Nanobody variants against a Halobacteriovorax protein

The target is a phospholipase/carboxylesterase/thioesterase domain-containing protein from Halobacteriovorax.

Target sequence: MKQYFHNLIPEDFDILIPNGPFPIPKIRRDYIEKRYAWYFFDRHTGKYDIDYSFPSNLLKELVSSLGYANTSKTIIGYSQGGYLSPFAALELNQVESIIGIGCTYKWQFLPDELPYNIYSIHGKKDQIVEIDNSREHFEELKKRTKLQSSYICLENSAHELDADMVNEALKLL

Starting nanobody sequence: QLQLVESGGGLVQAGGSMRLSCAASRNIAVDPVGWHRQAPGKQRELVAKIVSRYTYYADSVKGRFTISRDNTKNTVYLQMNSLKVEDTAVYYCAALDIAKGRQYWGQGTQVTVSS

Predicted structure:
Amino acid sequence: MKQYFHNLIPEDFDILIPNGPFPIPKIRRDYIEKRYAWYFFDRHTGKYDIDYSFPSNLLKELVSSLGYANTSKTIIGYSQGGYLSPFAALELNQVESIIGIGCTYKWQFLPDELPYNIYSIHGKKDQIVEIDNSREHFEELKKRTKLQSSYICLENSAHELDADMVNEALKLL
Amino acid sequence: QLQLVESGGGLVQAGGSMRLSCAASRNIAVDPVGWHRQAPGKQRELVAKIVSRYTYYADSVKGRFTISRDNTKNTVYLQMNSLKVEDTAVYYCAALDIAKGRQYWGQGTQVTVSS
């Protein structure tokens, strides 16, 4: 996440990249650099994931403690972080958009009218999160919004986060 | 493992009220919780759900049933008012453990509405 997004984020955005299932001890309480922060990396698996075990209430407290409680927000989640993002967004103020990458939304458990835009970006070659199932779940969730939604299928992408996925996410900001 | 235990079912006359409880084995404040019911010979249907501050009700119960949550007791309630004979069913509590991405079910409680 960090190496793909750091220099591509529009200048009028601040980026927050929370760490794994526990706050990484290396997150400094005094500041987070506006241009980049730690990716969620599971070094044992070599994945660039947003770790989904971060509880929504801890995210709310973190966002508040950094002074962003009442700012316009977009959440970008990868894989299991994509699945978690719509639920985490319900606990935050002023979330305008959710962008899930390589994920399946659990539409049955979300509100019947969504308070944010919802997007999905998916690689057609993804063999870990199968695209047909992911799209089917997105189409059901789309019925719950009067706001913007779209499903973006990338013909040459698989599950691993790549530059094409990042570029599509940036277009949605 | 998240465990859910329903209680409060029984026999009630049409027009009456009843409150079901779903006690969870841990804090479920952020987890989506739903009440489902299955009448004899029918498919199980979602009746009400609560996720964060948002609620949903099936059309057949809207205005008569209220779902609520007491996070200090790890309990979700279904208040059922103006009961009809067609509300007779086994009522199940279900919750999505968000952290694990897994849904858990209670054993169900019978609600019988007599005319």

Every structure and outcome here is a computed prediction of the interface, and none has been tested by experiment.

What happens with proline in place of the nanobody's Ile98? This CDR3 isoleucine rests against the target's Leu84 and Phe87, while its backbone forms a hydrogen bond with target Tyr83.

Result: The variant is predicted to bind far worse than the starting design, which remains the incumbent, meaning the best design so far. No reliable bound arrangement emerges. Proline lacks an amide hydrogen and restricts the backbone, so it may disrupt the hydrogen bond as well as the hydrophobic fit.

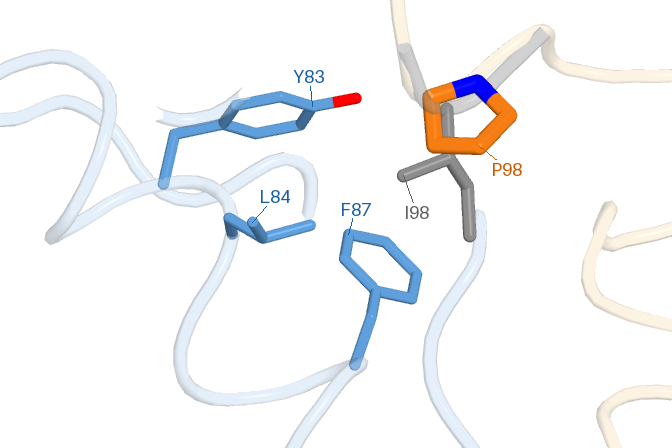
Proline (orange) in place of Ile98 (gray), overlaid on the earlier design's pose, with target Tyr83, Leu84 and Phe87 in blue. In every panel, a dashed line is a polar contact in that particular model; a bond that most other predictions lack is treated as absent in the text.

How does the nanobody fare with alanine in place of Arg53? The arginine sits in CDR2 and makes a hydrogen bond to the backbone of target Leu90.

Result: This substitution is expected to reduce affinity sharply, and the variant cannot be placed on the target with confidence. Alanine's methyl group has neither the reach nor the hydrogen bond donors of arginine, which suggests that a useful link to the target's backbone is lost.

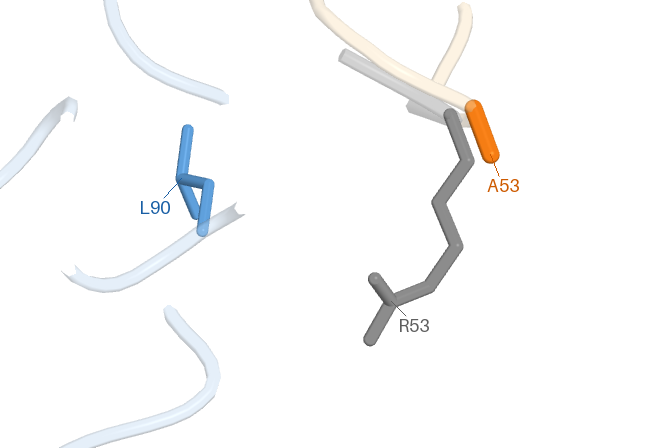
Alanine in place of Arg53, superimposed on the earlier design's pose beside target Leu90.

What is the effect of glutamine in place of Gly101? This CDR3 glycine only grazes the target's Tyr83 and Lys106.

Result: The variant scores far below the incumbent, and its position on the target is uncertain. One possibility is that a long, neutral side chain crowds the site or costs the loop flexibility without adding a compensating attraction.

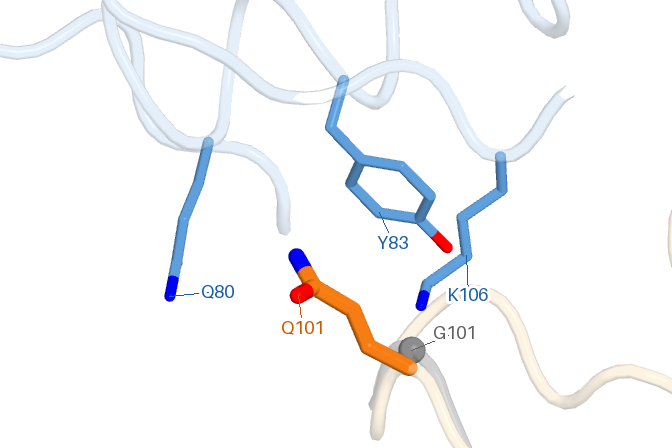
Glutamine in place of Gly101, laid over the earlier design's pose, with target Gln80, Tyr83 and Lys106.

What about leucine in place of Asp97? The aspartate, also in CDR3, has only marginal contact with target Tyr83.

Result: Leucine is predicted to impair binding severely, leaving no dependable model of the complex. The aspartate's minimal contact does not explain so large a loss, though it might help shape the loop.

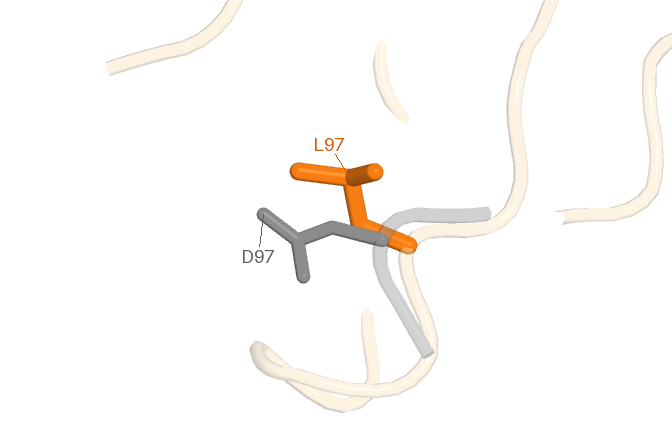
Leucine in place of Asp97, overlaid on the earlier design's pose, with no target residue near enough to be drawn.

How does glutamate in place of Leu96 compare? This CDR3 leucine lies against the target's Phe87, Lys106 and Phe109.

Result: The variant is predicted to bind much worse, with no convincing placement on the target. Glutamate could in principle pair with the lysine, but the cost of stripping water from a charge beside two phenylalanine rings probably outweighs that attraction.

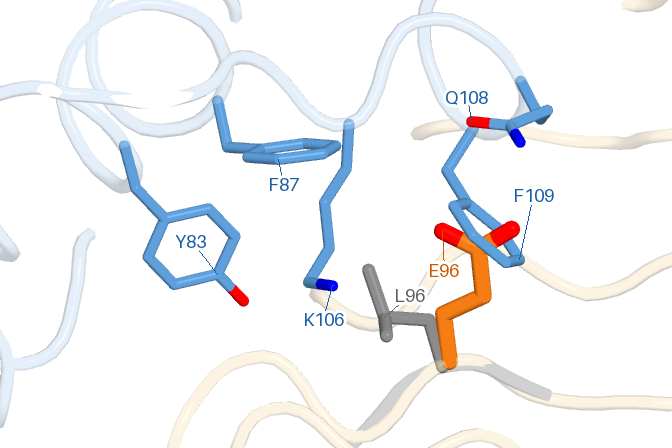
Glutamate in place of Leu96, set on the earlier design's pose among target Tyr83, Phe87, Lys106, Gln108 and Phe109.

What follows from tyrosine in place of Ser52? In the nanobody's CDR2, this serine touches target Leu90 and forms a hydrogen bond with target Glu91.

Result: The substitution is expected to reduce affinity greatly, and no trustworthy pose is found. Tyrosine keeps a hydroxyl but carries it at the far end of a large ring, likely too bulky for such a close approach to the target's helix.

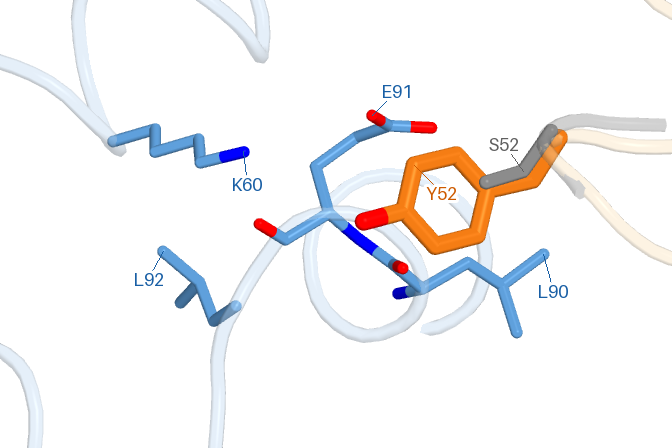
Tyrosine in place of Ser52, superimposed on the earlier design's pose, with target Lys60, Leu90, Glu91 and Leu92.

What happens with aspartate in place of Gly101? The incumbent is still the starting design, whose glycine just brushes target Tyr83 and Lys106.

Result: Aspartate is predicted to improve binding, and this variant becomes the incumbent. Asp101 leans on target Tyr83 and forms a salt bridge with target Lys106, while the nanobody's Tyr54 gains contact with target Pro115. Given how poorly glutamine scores here, the benefit probably comes from a short side chain presenting a negative charge to the lysine.

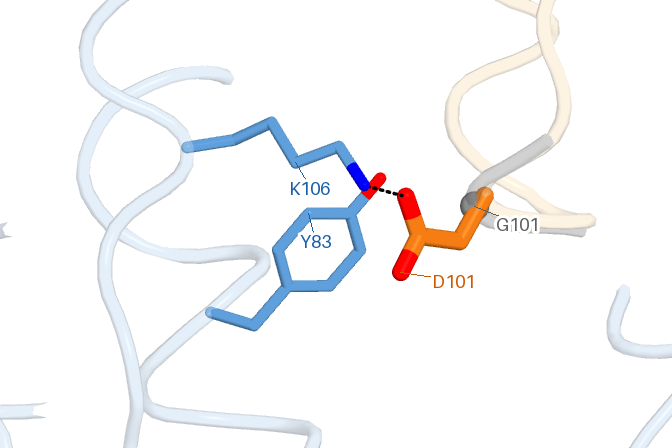
Aspartate in place of Gly101, with target Tyr83 and Lys106.

How does the design respond to tryptophan in place of Tyr54? This CDR2 tyrosine sits against the target's Leu90, Pro111 and Pro115.

Result: The variant scores far below the incumbent and has no well-defined bound position. Both residues are aromatic, but the broader double ring of tryptophan may not fit the surface formed by the leucine and the prolines.

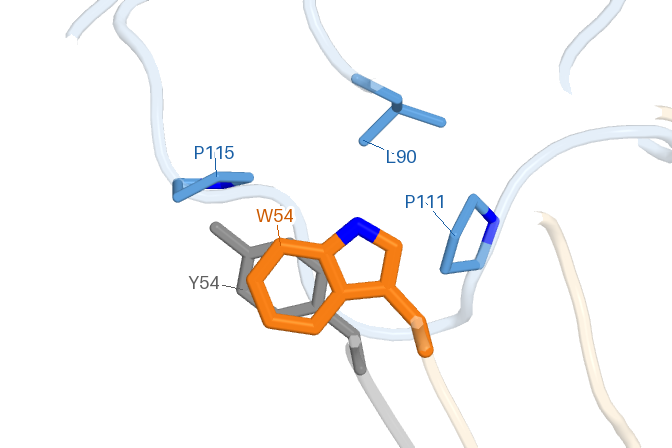
Tryptophan in place of Tyr54, with target Leu90, Pro111 and Pro115.

What does tyrosine in place of Arg53 do? In the incumbent, the arginine still hydrogen-bonds to the backbone of target Leu90.

Result: Tyrosine is predicted to impair binding heavily, and the geometry of the complex is left in doubt. Since neither a small side chain nor a large aromatic one stands in for arginine, its flexible reach, hydrogen bond donors or positive charge may be what matters.

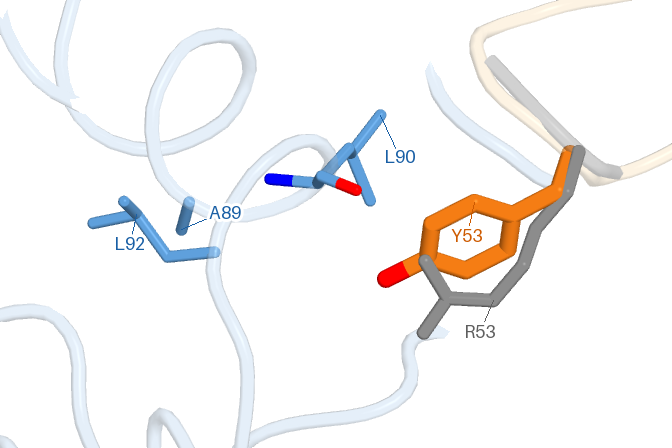
Tyrosine in place of Arg53, laid over the earlier design's pose, with target Ala89, Leu90 and Leu92.

What is the effect of phenylalanine in place of Leu96? In the incumbent's model, the leucine's packing partner is target Phe109.

Result: The substitution is expected to enhance affinity, and it is carried forward alongside Asp101. Phe96 contacts the target's Phe87, Lys106 and Phe109. The gain comes even though the nanobody's Asp97 now lies near target Asp51, another negative charge. A larger nonpolar ring plausibly covers this aromatic patch more fully, a reading that also fits the poor outcome with glutamate.

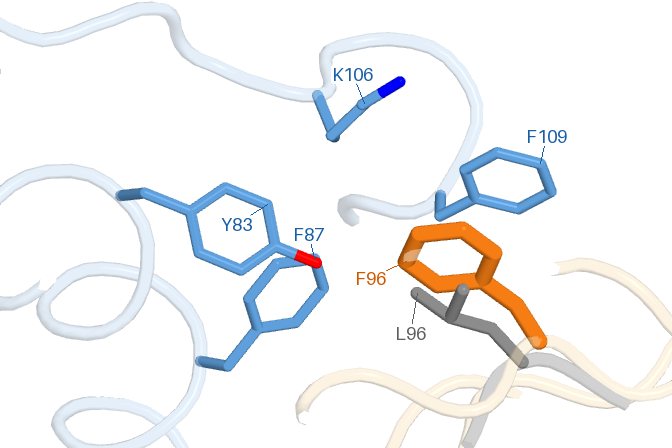
Phenylalanine in place of Leu96, with target Tyr83, Phe87, Lys106 and Phe109.

How does tyrosine in place of Ile98 compare? The isoleucine now rests on target Phe87 and retains its backbone hydrogen bond to target Tyr83.

Result: The variant is predicted to bind far worse than the incumbent, and its contacts cannot be assigned reliably. Tyrosine can make the same backbone bond, so the likelier difficulty is fitting a long ring with a polar tip into a space suited to a compact aliphatic group.

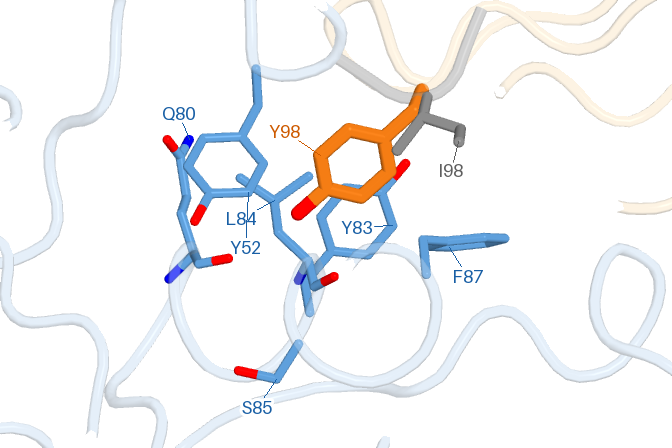
Tyrosine in place of Ile98, overlaid on the earlier design's pose, with target Tyr52, Gln80, Tyr83, Leu84, Ser85 and Phe87.

What does proline in place of Ile98 do in a nanobody carrying Phe96 and Asp101? The isoleucine's partners are again target Phe87 for packing and target Tyr83 for the backbone hydrogen bond.

Result: As in the starting design, proline scores far below the incumbent and yields no credible pose. The substitutions on either side do not rescue it, which supports the idea that this position needs both its backbone geometry and a well-fitting side chain.

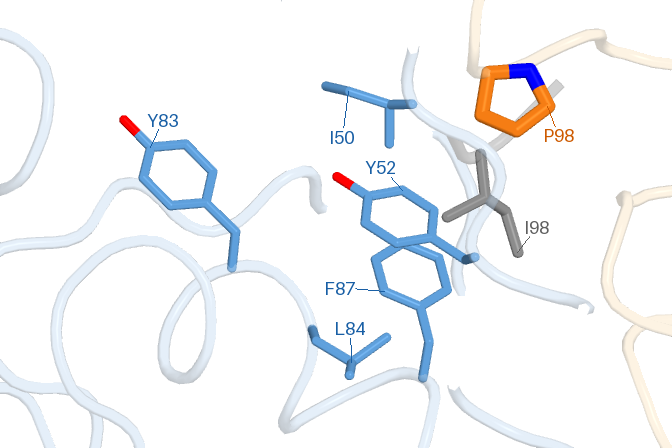
Proline in place of Ile98, with target Ile50, Tyr52, Tyr83, Leu84 and Phe87.

What about methionine in place of Gln103? This CDR3 glutamine lies against target Phe109.

Result: The variant is predicted to bind worse, so glutamine stays. Methionine touches the same target ring and picks up no new partner. The contacts do not account for the difference, but a more hydrophobic side chain is evidently not always favored beside an aromatic residue.

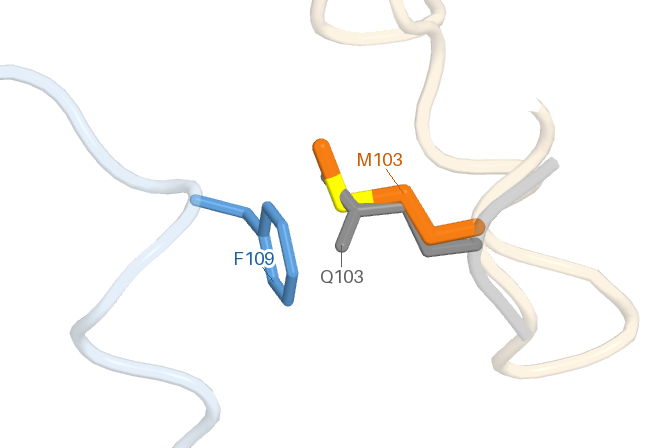
Methionine in place of Gln103, with target Phe109.

How does the nanobody fare with aspartate in place of Tyr56? This CDR2 tyrosine presses against target Asp112.

Result: The variant scores above the incumbent and replaces it, adding Asp56 to Phe96 and Asp101. Asp56 stays in contact with target Asp112 and gains a hydrogen bond to its backbone, although the two negative charges are close. Elsewhere, the nanobody's Asp97 is no longer near target Asp51. The new bond and the relief of that other repulsion may together outweigh the local charge penalty.

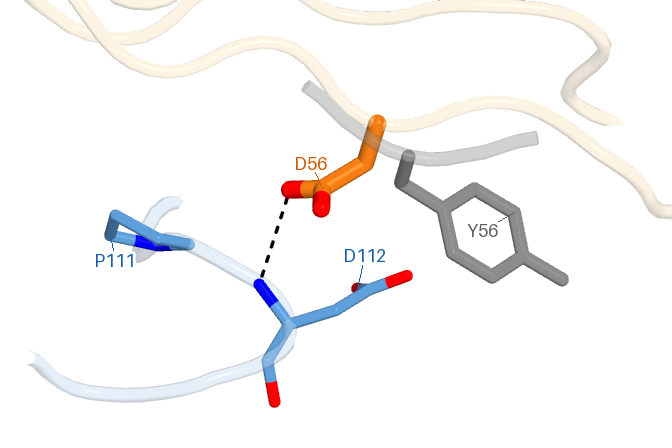
Aspartate in place of Tyr56, with target Pro111 and Asp112.

What follows from tyrosine in place of Asp101? The aspartate touches target Tyr83 and forms a salt bridge with target Lys106.

Result: This substitution is expected to reduce affinity greatly and is not kept. Tyr101 lies against both target residues, but the salt bridge is gone, and a new one between the nanobody's Lys100 and target Asp49 does not make up the loss. Together with the glutamine variant, this suggests that negative charge matters more here than added bulk.

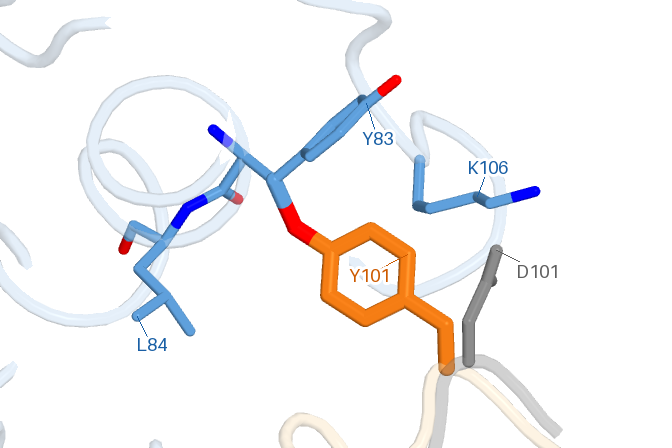
Tyrosine in place of Asp101, with target Tyr83, Leu84 and Lys106.

The best design overall has aspartate in place of Tyr56, phenylalanine in place of Leu96 and aspartate in place of Gly101. It is predicted to bind far better than the starting nanobody, and its interface is modelled with confidence.

Final sequence: QLQLVESGGGLVQAGGSMRLSCAASRNIAVDPVGWHRQAPGKQRELVAKIVSRYTDYADSVKGRFTISRDNTKNTVYLQMNSLKVEDTAVYYCAAFDIAKDRQYWGQGTQVTVSS

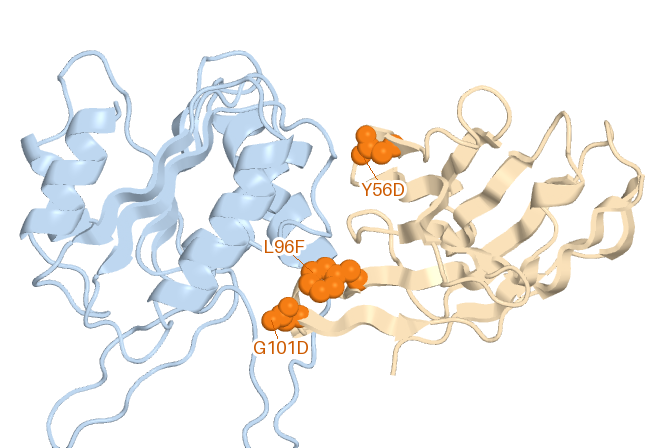
The whole final complex, with the target in pale blue, the nanobody in pale orange and the side chains that differ from the start as orange spheres.

What does this target want from a binder? In CDR3, the predictions favor well-fitted nonpolar side chains on the target's aromatic patch, with an acidic residue alongside. In the final model, Phe96 meets target Lys106 and Phe109, while Ile98 meets target Tyr52, Tyr83 and Phe87 and keeps its backbone hydrogen bond. Asp101 pairs with target Lys106, and glutamine is preferred to methionine at position 103. From CDR1, Pro32 also covers target Phe87 and Phe109, though no variant tests it.

In CDR2, the predictions favor a small hydrogen-bonding Ser52 beside target Leu90 and Glu91, the single ring of Tyr54 against target Leu90, Pro111 and Pro115, and a short, polar Asp56 reaching the backbone of target Asp112. The nanobody's Lys49, also untested, forms a salt bridge with that same target aspartate. Keeping the nanobody's Arg53 and Asp97 is favored too, although neither is among the final model's main contacts.

The predictions argue against proline or tyrosine at nanobody position 98, bulkier rings at 52 and 54, negative charge at 96, and long or bulky neutral side chains at 101.